The starting design was an 82-residue helical minibinder directed at a DUF47 family protein from Ignisphaera aggregans. All structures and binding effects described here were inferred by computation, and none was observed experimentally.

Target sequence: MFKDFLLKLRGKKGVQGTVDRETMYALYNLLIDVRFDLVEAFYNIARRRLRELYDLYSMTMLKFDKLLQALRRLLDKPIEYGLKRLTDDEVDKFIYILPLELSMTMRSLIQNSKMLKEFSQSTPQHYLKSIINIIDDCIEDVAKYADRILDTYQ

Starting binder sequence: SREEIRRASEAAFDAGDEVVELNRAGIKDVRLERAVDATAEKYDAFKQTYEDSGIDDRDVEFDLRAVKDLIDQSRISLARAQ

Structure prediction before any mutation:
Amino acid sequence: MFKDFLLKLRGKKGVQGTVDRETMYALYNLLIDVRFDLVEAFYNIARRRLRELYDLYSMTMLKFDKLLQALRRLLDKPIEYGLKRLTDDEVDKFIYILPLELSMTMRSLIQNSKMLKEFSQSTPQHYLKSIINIIDDCIEDVAKYADRILDTYQ
Amino acid sequence: SREEIRRASEAAFDAGDEVVELNRAGIKDVRLERAVDATAEKYDAFKQTYEDSGIDDRDVEFDLRAVKDLIDQSRISLARAQ
Repeated sequence: MFKDFLLKLRGKKGVQGTVDRETMYALYNLLIDVRFDLVEAFYNIARRRLRELYDLYSMTMLKFDKLLQALRRLLDKPIEYGLKRLTDDEVDKFIYILPLELSMTMRSLIQNSKMLKEFSQSTPQHYLKSIINIIDDCIEDVAKYADRILDTYQ
Repeated sequence: SREEIRRASEAAFDAGDEVVELNRAGIKDVRLERAVDATAEKYDAFKQTYEDSGIDDRDVEFDLRAVKDLIDQSRISLARAQ
């Protein structure tokens, strides 16, 4: 599923690409913003030497970055929007561009990434593990949904 | 020695802390690039000091991995600016 999605993204362009492109563009910008929180949390977990949790999270980070790289390729050129975080209004604008199912998953990913960043500094690791598992599920769901979108617009 | 390893580790994490601060601010220009390159230099020194020591220490190996991962993750961000 995820592997097939990545293969489809490599070569897809066309008339339908304008609609897919707007959705993928919005998704890409949201994921870039989420990444700031994920990287900070990852480092915080390392500084606390939570080794087992770090290993789990490193697999989640790998999946996340593979999704980002696939989207970057689809968009031809990486979007060079802002070296700054998105404002809440900008997040809402990008969310409203997404199909409803994808928008709900992205809201969950955003919320849990902020929680992980905040809690990673001190919170006991079993709570962090629960949040990381939710984030991992969101990333998988985003990839599956994007694959279904591409199949629909063939 | 363990003290040399500790100093090298501390230097690498001090450099890495600046990378995290720039990342938190959303800064992805030459300032981030310089901070990442400085961290990579400290990482290389940290790694060499550990390898030369002959010491086998799980905590040090974890610290090396953590600094390396930060460098790699930050370079993904910088590659977009190229």

The binder lay against a largely helical surface of the target. From its first helix, Phe13, Asp17 and Val20 gathered around target Tyr43, while Asp17 and Arg24 formed salt bridges with target Arg47 and Glu40. The following loop made backbone hydrogen bonds to target Leu83 and Lys84. The third helix ran from target Arg49 and Arg51, past Tyr54, to Arg35, which accepted the company of binder Gln73 and Ser77 through hydrogen bonds.

Each variant was made from, and compared with, the best design up to that point, called the parent sequence. All mutations were in the binder.

## Variant 1: position 17

Asp17Trp made the modelled interaction much weaker. In the first helix, Asp17 had hydrogen-bonded to target Tyr43 and paired with target Arg47. With tryptophan, the binder could not be placed reliably. A bulky, neutral ring probably suited this polar site poorly, and the mutation was dropped.

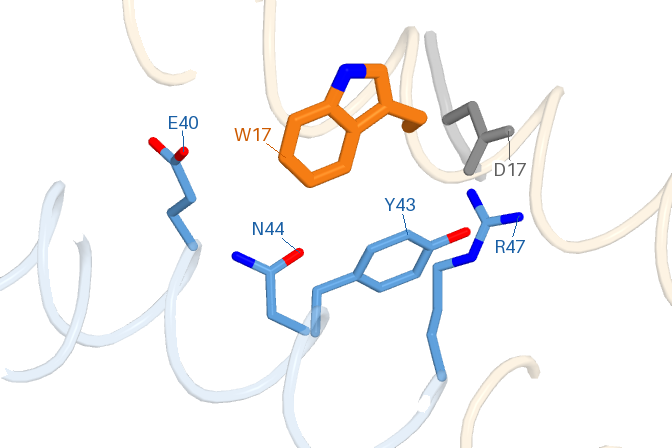
Asp17Trp beside target Glu40, Tyr43, Asn44 and Arg47, with the old side chain in gray, the new one in orange and target residues in blue. The close-ups each come from a single predicted structure, whose polar contacts are dashed; the description keeps to bonds found in a majority of the models.

## Variant 2: position 70

With Leu70Phe, the modelled interaction was essentially unchanged. Leu70, in the third helix, rested against target Tyr43, and phenylalanine also reached Val39. Elsewhere, binder Asp14 gained a salt bridge to target Arg47, but binder Arg80 approached the like-charged target Arg72. Either hydrophobic side chain appeared adequate, and leucine stayed.

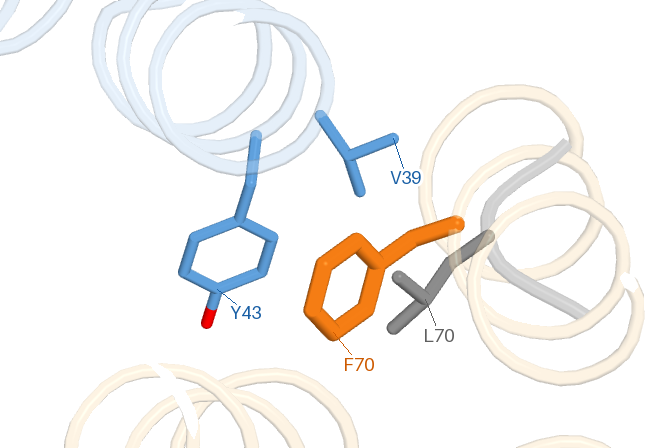
Leu70Phe with target Val39 and Tyr43.

## Variant 3: positions 16 and 63

Gly16His + Asp63Glu left the modelled interaction about the same. In the first helix, His16 leaned on target Tyr43, which glycine had only grazed, while binder Phe13 lost its contact with that ring. In the third helix, Glu63 preserved the salt bridge to target Arg49. Gains and losses may have cancelled, and neither mutation was kept.

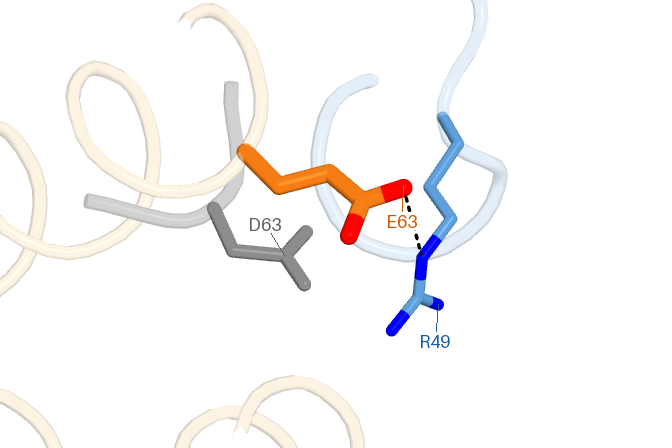
Asp63Glu with target Arg49.

## Variant 4: positions 29 and 69

The modelled interaction weakened sharply with Asp29Arg + Asp69Glu. Loop residue Asp29 had hardly met target Leu83, whereas Asp69, in the third helix, had hydrogen-bonded to target Tyr54. The variant had no dependable bound arrangement, so the loss could not be assigned to the charge reversal or to the longer acid. Both were discarded.

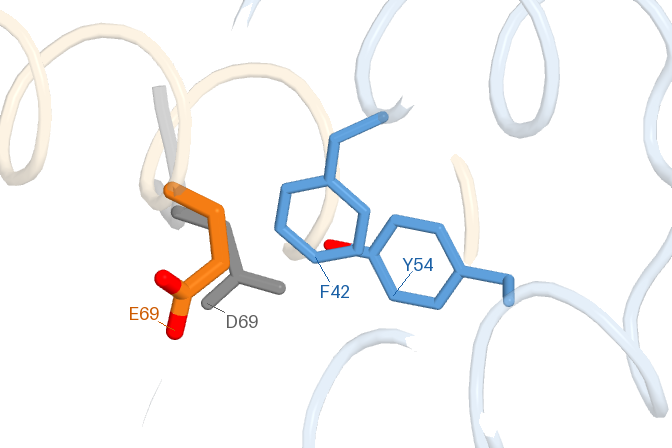
Asp69Glu with target Phe42 and Tyr54.

## Variant 5: positions 79 and 80

Ala79Glu + Arg80Phe strengthened the modelled interaction. Near the end of the third helix, Ala79 had made no lasting contact, and Arg80 had only brushed the target. Phe80 settled among target Ile32, Arg35, Leu68, Gln69 and Arg72, and both new residues formed hydrogen bonds with Arg72 that involved backbone atoms.

Burying an aromatic ring and making the helix end more acidic near target arginines were both plausible benefits, although neither mutation was tested alone. This variant became the parent sequence.

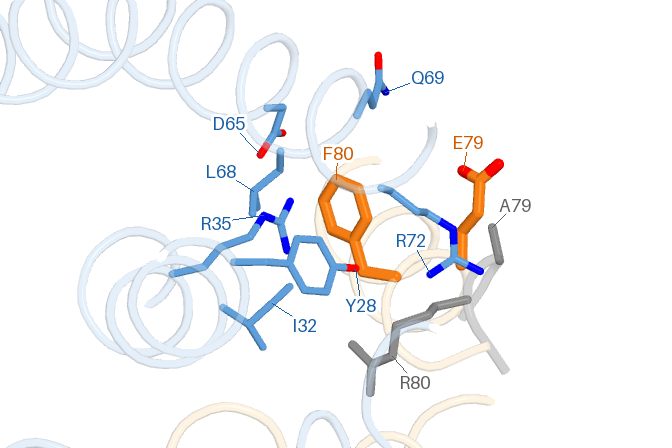
Ala79Glu + Arg80Phe with target Ile32, Arg35, Leu68, Gln69 and Arg72.

## Variant 6: position 62

Phe62Asp had little effect on the modelled interaction. Early in the third helix, Phe62 had lain among target Ala46, Arg49, Arg51 and Tyr54. Aspartate retained only Arg51, now through a salt bridge, and binder Ala66 gained contact with target Ala46. Charge pairing may have compensated for the lost ring. Phenylalanine was retained.

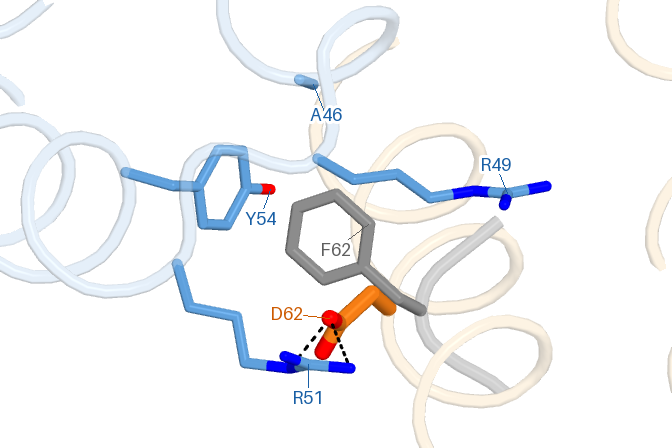
Phe62Asp with target Ala46, Arg49, Arg51 and Tyr54.

## Variant 7: position 28

After Lys28Arg, the modelled interaction remained much as before. Both long, basic side chains reached from the binder loop to lie against target Phe36 and Leu83. Arginine found no new partner in this complex, and the parent sequence was unchanged.

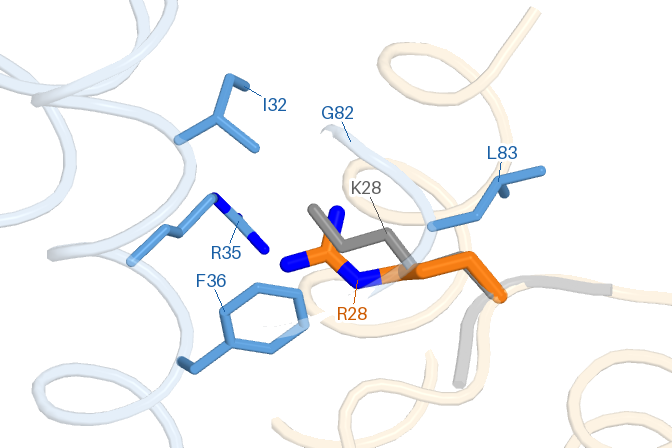
Lys28Arg with target Ile32, Arg35, Phe36 and Leu83.

## Variant 8: position 65

Arg65Ser weakened the modelled interaction. From the third helix, Arg65 had stretched along target Tyr54 and formed a salt bridge with Asp55. Serine, short and neutral, lost the bridge and scarcely reached the ring, which probably accounted for the decline. It was not adopted.

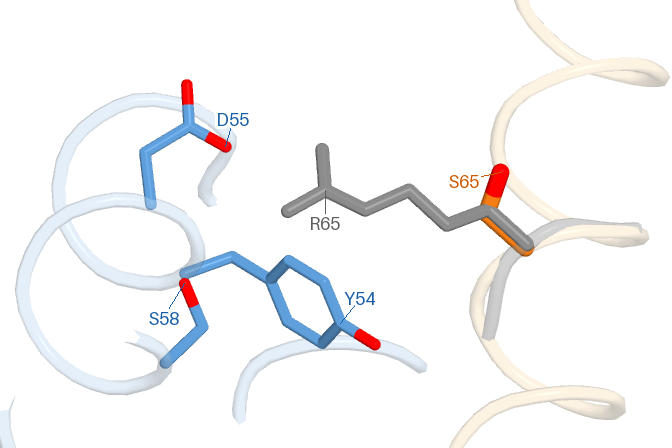
Arg65Ser with target Tyr54, Asp55 and Ser58.

## Variant 9: position 65

Arg65Tyr gave a weaker modelled interaction. Despite its size, tyrosine made only marginal contact with target Tyr54 and did not replace the salt bridge to Asp55. Together with the serine result, this suggested that the flexible reach or the charge of arginine mattered more than bulk. Arg65 stayed.

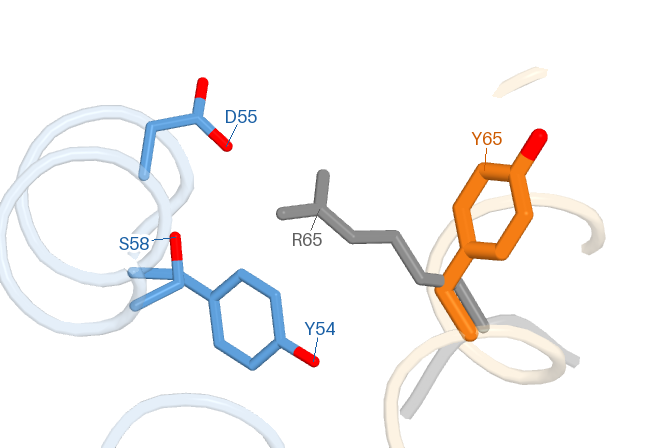
Arg65Tyr with target Tyr54, Asp55 and Ser58.

## Variant 10: position 58

The modelled interaction held steady with Arg58Glu. Near the start of the third helix, Arg58 sat against target Arg51, a potentially repulsive arrangement. Glutamate removed the like charge but made little contact with Arg51 and formed no salt bridge. The mutation was set aside.

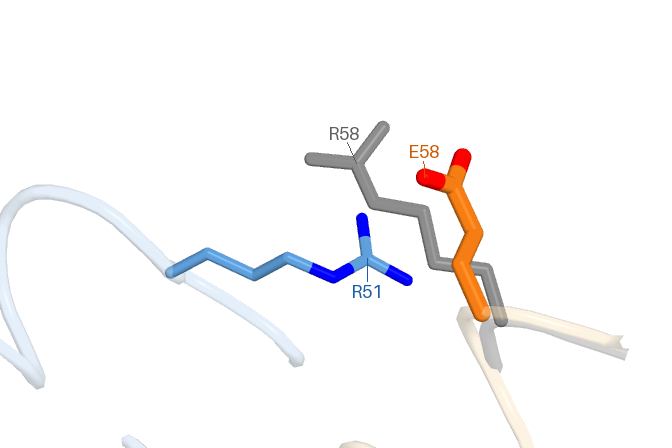
Arg58Glu with target Arg51.

## Variant 11: position 58

Arg58Ser made no appreciable difference to the modelled interaction. Serine exchanged the like-charge contact with target Arg51 for a hydrogen bond involving the backbone. Because basic, acidic and neutral residues performed similarly, the apparent repulsion probably cost little. Arg58 remained.

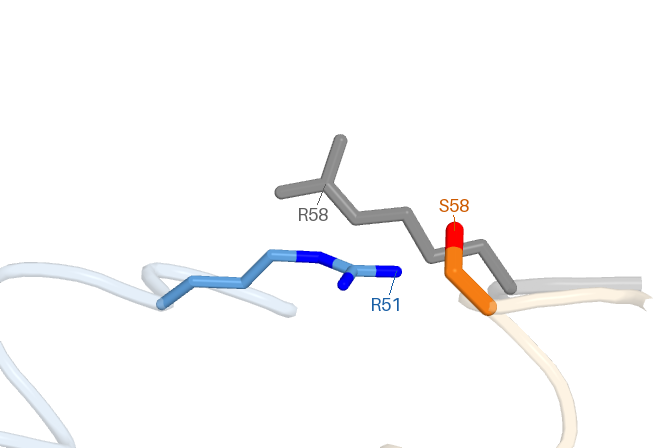
Arg58Ser with target Arg51.

## Variant 12: position 28

Lys28His left the modelled interaction at about the same level. Histidine lay against target Phe36 and Leu83, as lysine had. These nonpolar contacts apparently did not require a long, positively charged side chain. The mutation was not carried forward.

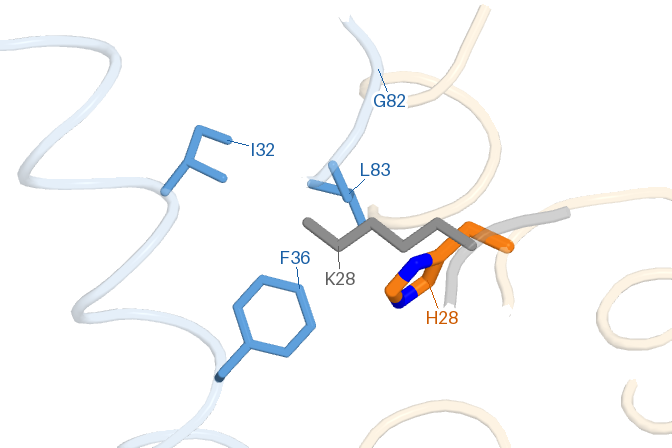
Lys28His with target Ile32, Phe36 and Leu83.

## Variant 13: position 69

With Asp69Phe, the modelled interaction grew stronger. Aspartate had offered a hydrogen bond to target Tyr54, whereas phenylalanine nestled among target Phe42, Tyr43 and Tyr57. Nearby, binder Ala66 and Gln73 gained contacts with target Ala46 and Val39.

Hydrogen bonds from binder Phe13 and Asp17 to target Tyr43 disappeared, as did the salt bridge from binder Arg65 to target Asp55. Filling the aromatic patch with a nonpolar ring seemingly outweighed these losses. This variant became the parent sequence.

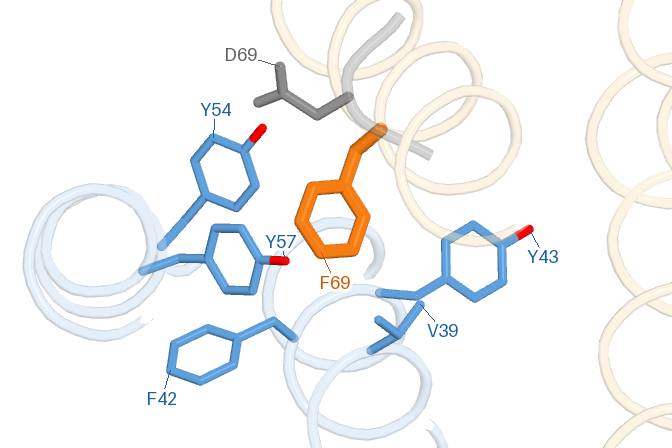
Asp69Phe with target Val39, Phe42, Tyr43, Tyr54 and Tyr57.

## Variant 14: position 69

Phe69His weakened the modelled interaction considerably. Histidine touched target Phe42 and Ser58 and hydrogen-bonded to Tyr54, but lost Tyr43 and Tyr57. Binder Gln73 also gave up a hydrogen bond to target Arg35. The first helix regained its hydrogen bonds to target Tyr43, yet a smaller, polar ring appeared a poor substitute. Phe69 was kept.

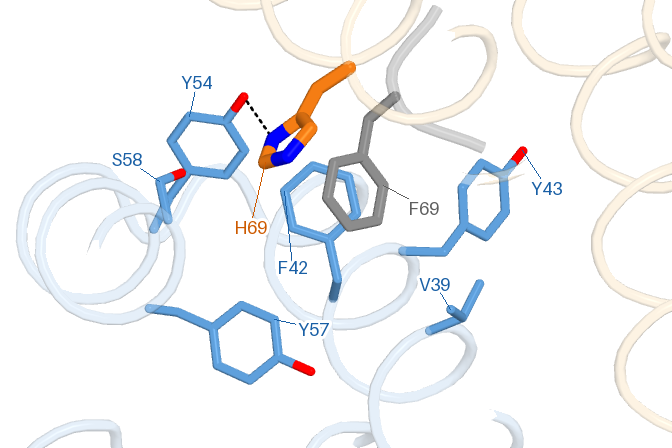
Phe69His with target Phe42, Tyr43, Tyr54, Tyr57 and Ser58.

## Variant 15: position 69

A weaker modelled interaction followed Phe69Asn. Of the aromatic neighbours of Phe69, asparagine kept only target Phe42, although binder Asp17 recovered its hydrogen bond to target Tyr43. The result again pointed to a preference for a large nonpolar group, but the contacts did not explain why asparagine cost less than histidine. The mutation was dropped.

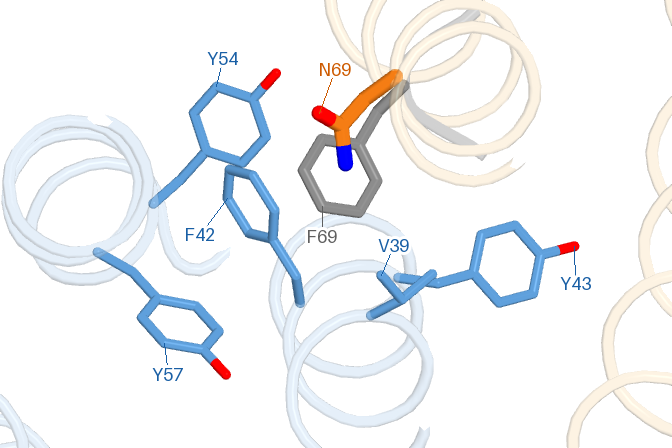
Phe69Asn with target Phe42, Tyr43, Tyr54 and Tyr57.

## Variant 16: position 73

Gln73Arg made the modelled interaction far weaker. In the third helix, Gln73 had hydrogen-bonded to target Arg35 and touched Val39. Arginine kept only the backbone-mediated bond to Arg35, extending instead to target Met61 and forming a salt bridge with Asp65. Meanwhile, binder Phe69 lost target Tyr43 and Tyr57. The longer side chain may have unsettled the aromatic cluster, and Gln73 stayed.

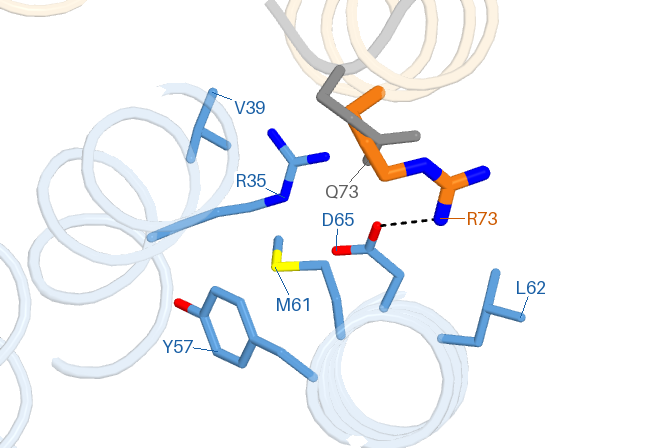
Gln73Arg with target Arg35, Val39, Tyr57, Met61 and Asp65.

## Variant 17: position 77

The modelled interaction became markedly weaker with Ser77Met. One helical turn beyond Gln73, binder Ser77 had hydrogen-bonded to target Arg35. Methionine replaced that bond with packing against Arg35 and Phe36, and binder Phe69 lost contact with target Tyr57. The site probably needed the small size or the hydroxyl of serine, which was retained.

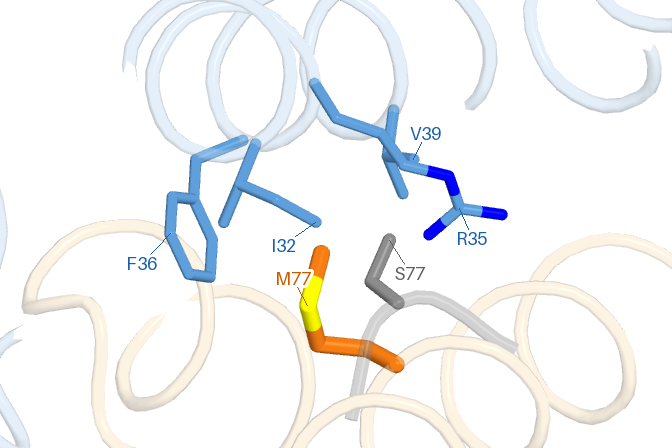
Ser77Met with target Ile32, Arg35, Phe36 and Val39.

## Variant 18: position 28

Lys28Arg, now made in the parent sequence containing Phe69, strengthened the modelled interaction. Arginine kept the contacts of lysine with target Phe36 and Leu83, formed a salt bridge with Asp33, reached Lys84 and Arg85, and hydrogen-bonded to the Lys84 backbone. Elsewhere, binder Asn23 gained a hydrogen bond to target Glu40, and binder Ala81 met target Phe36.

The guanidinium group can serve several polar partners at once, which plausibly explained the gain. The same mutation had been neutral alongside Asp69, so Phe69 may have altered how the binder sat, although the contacts did not establish this. The mutation was kept.

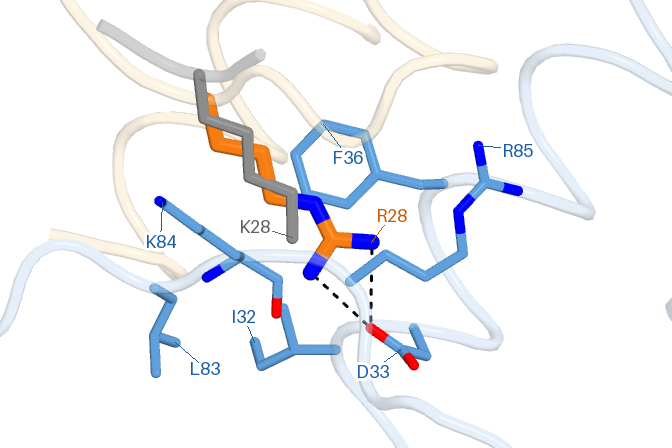
Lys28Arg with target Asp33, Phe36, Leu83, Lys84 and Arg85.

## The resulting design

The best design overall carried Lys28Arg + Asp69Phe + Ala79Glu + Arg80Phe. Its modelled interaction was much stronger than that of the starting design, and its interface was predicted with confidence.

Final binder sequence: SREEIRRASEAAFDAGDEVVELNRAGIRDVRLERAVDATAEKYDAFKQTYEDSGIDDRDVEFDLRAVKFLIDQSRISLEFAQ

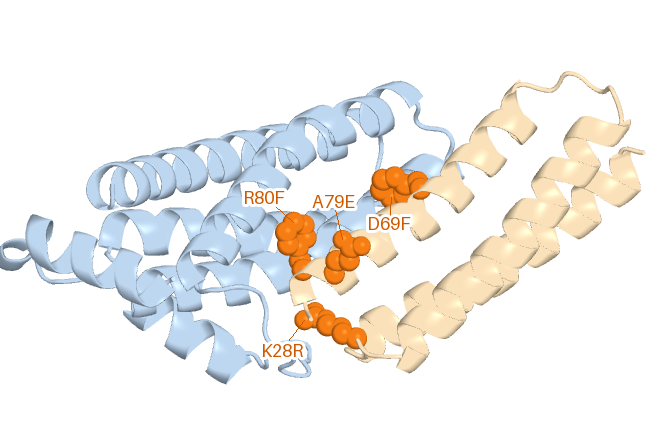
The whole final complex, with the target in pale blue, the binder in pale orange and the side chains that differ from the start as orange spheres.

## What the predictions favored

The predictions favored a large nonpolar ring at binder position 69, set among target Val39, Phe42, Tyr43, Tyr54 and Tyr57. They also favored Phe80, against target Ile32 and Leu68, in combination with Glu79 near target Arg72. Between these rings, binder Gln73 and Ser77 supplied hydrogen bonds to target Arg35.

Around this core, the preferred side chains were charged: Asp17 facing target Arg47, Arg65 lying along target Tyr54 and, with Phe69 present, Arg28 linking target Asp33 to the loop around Lys84. Binder positions 58, 62 and 70 tolerated the substitutions tested, as did 16 and 63 together.

The changes to avoid, according to the predictions, were polar residues at 69, tryptophan at 17, serine or tyrosine at 65, the longer arginine and methionine at 73 and 77, and Asp29Arg + Asp69Glu. An added salt bridge or hydrogen bond did not compensate when the aromatic cluster was disturbed.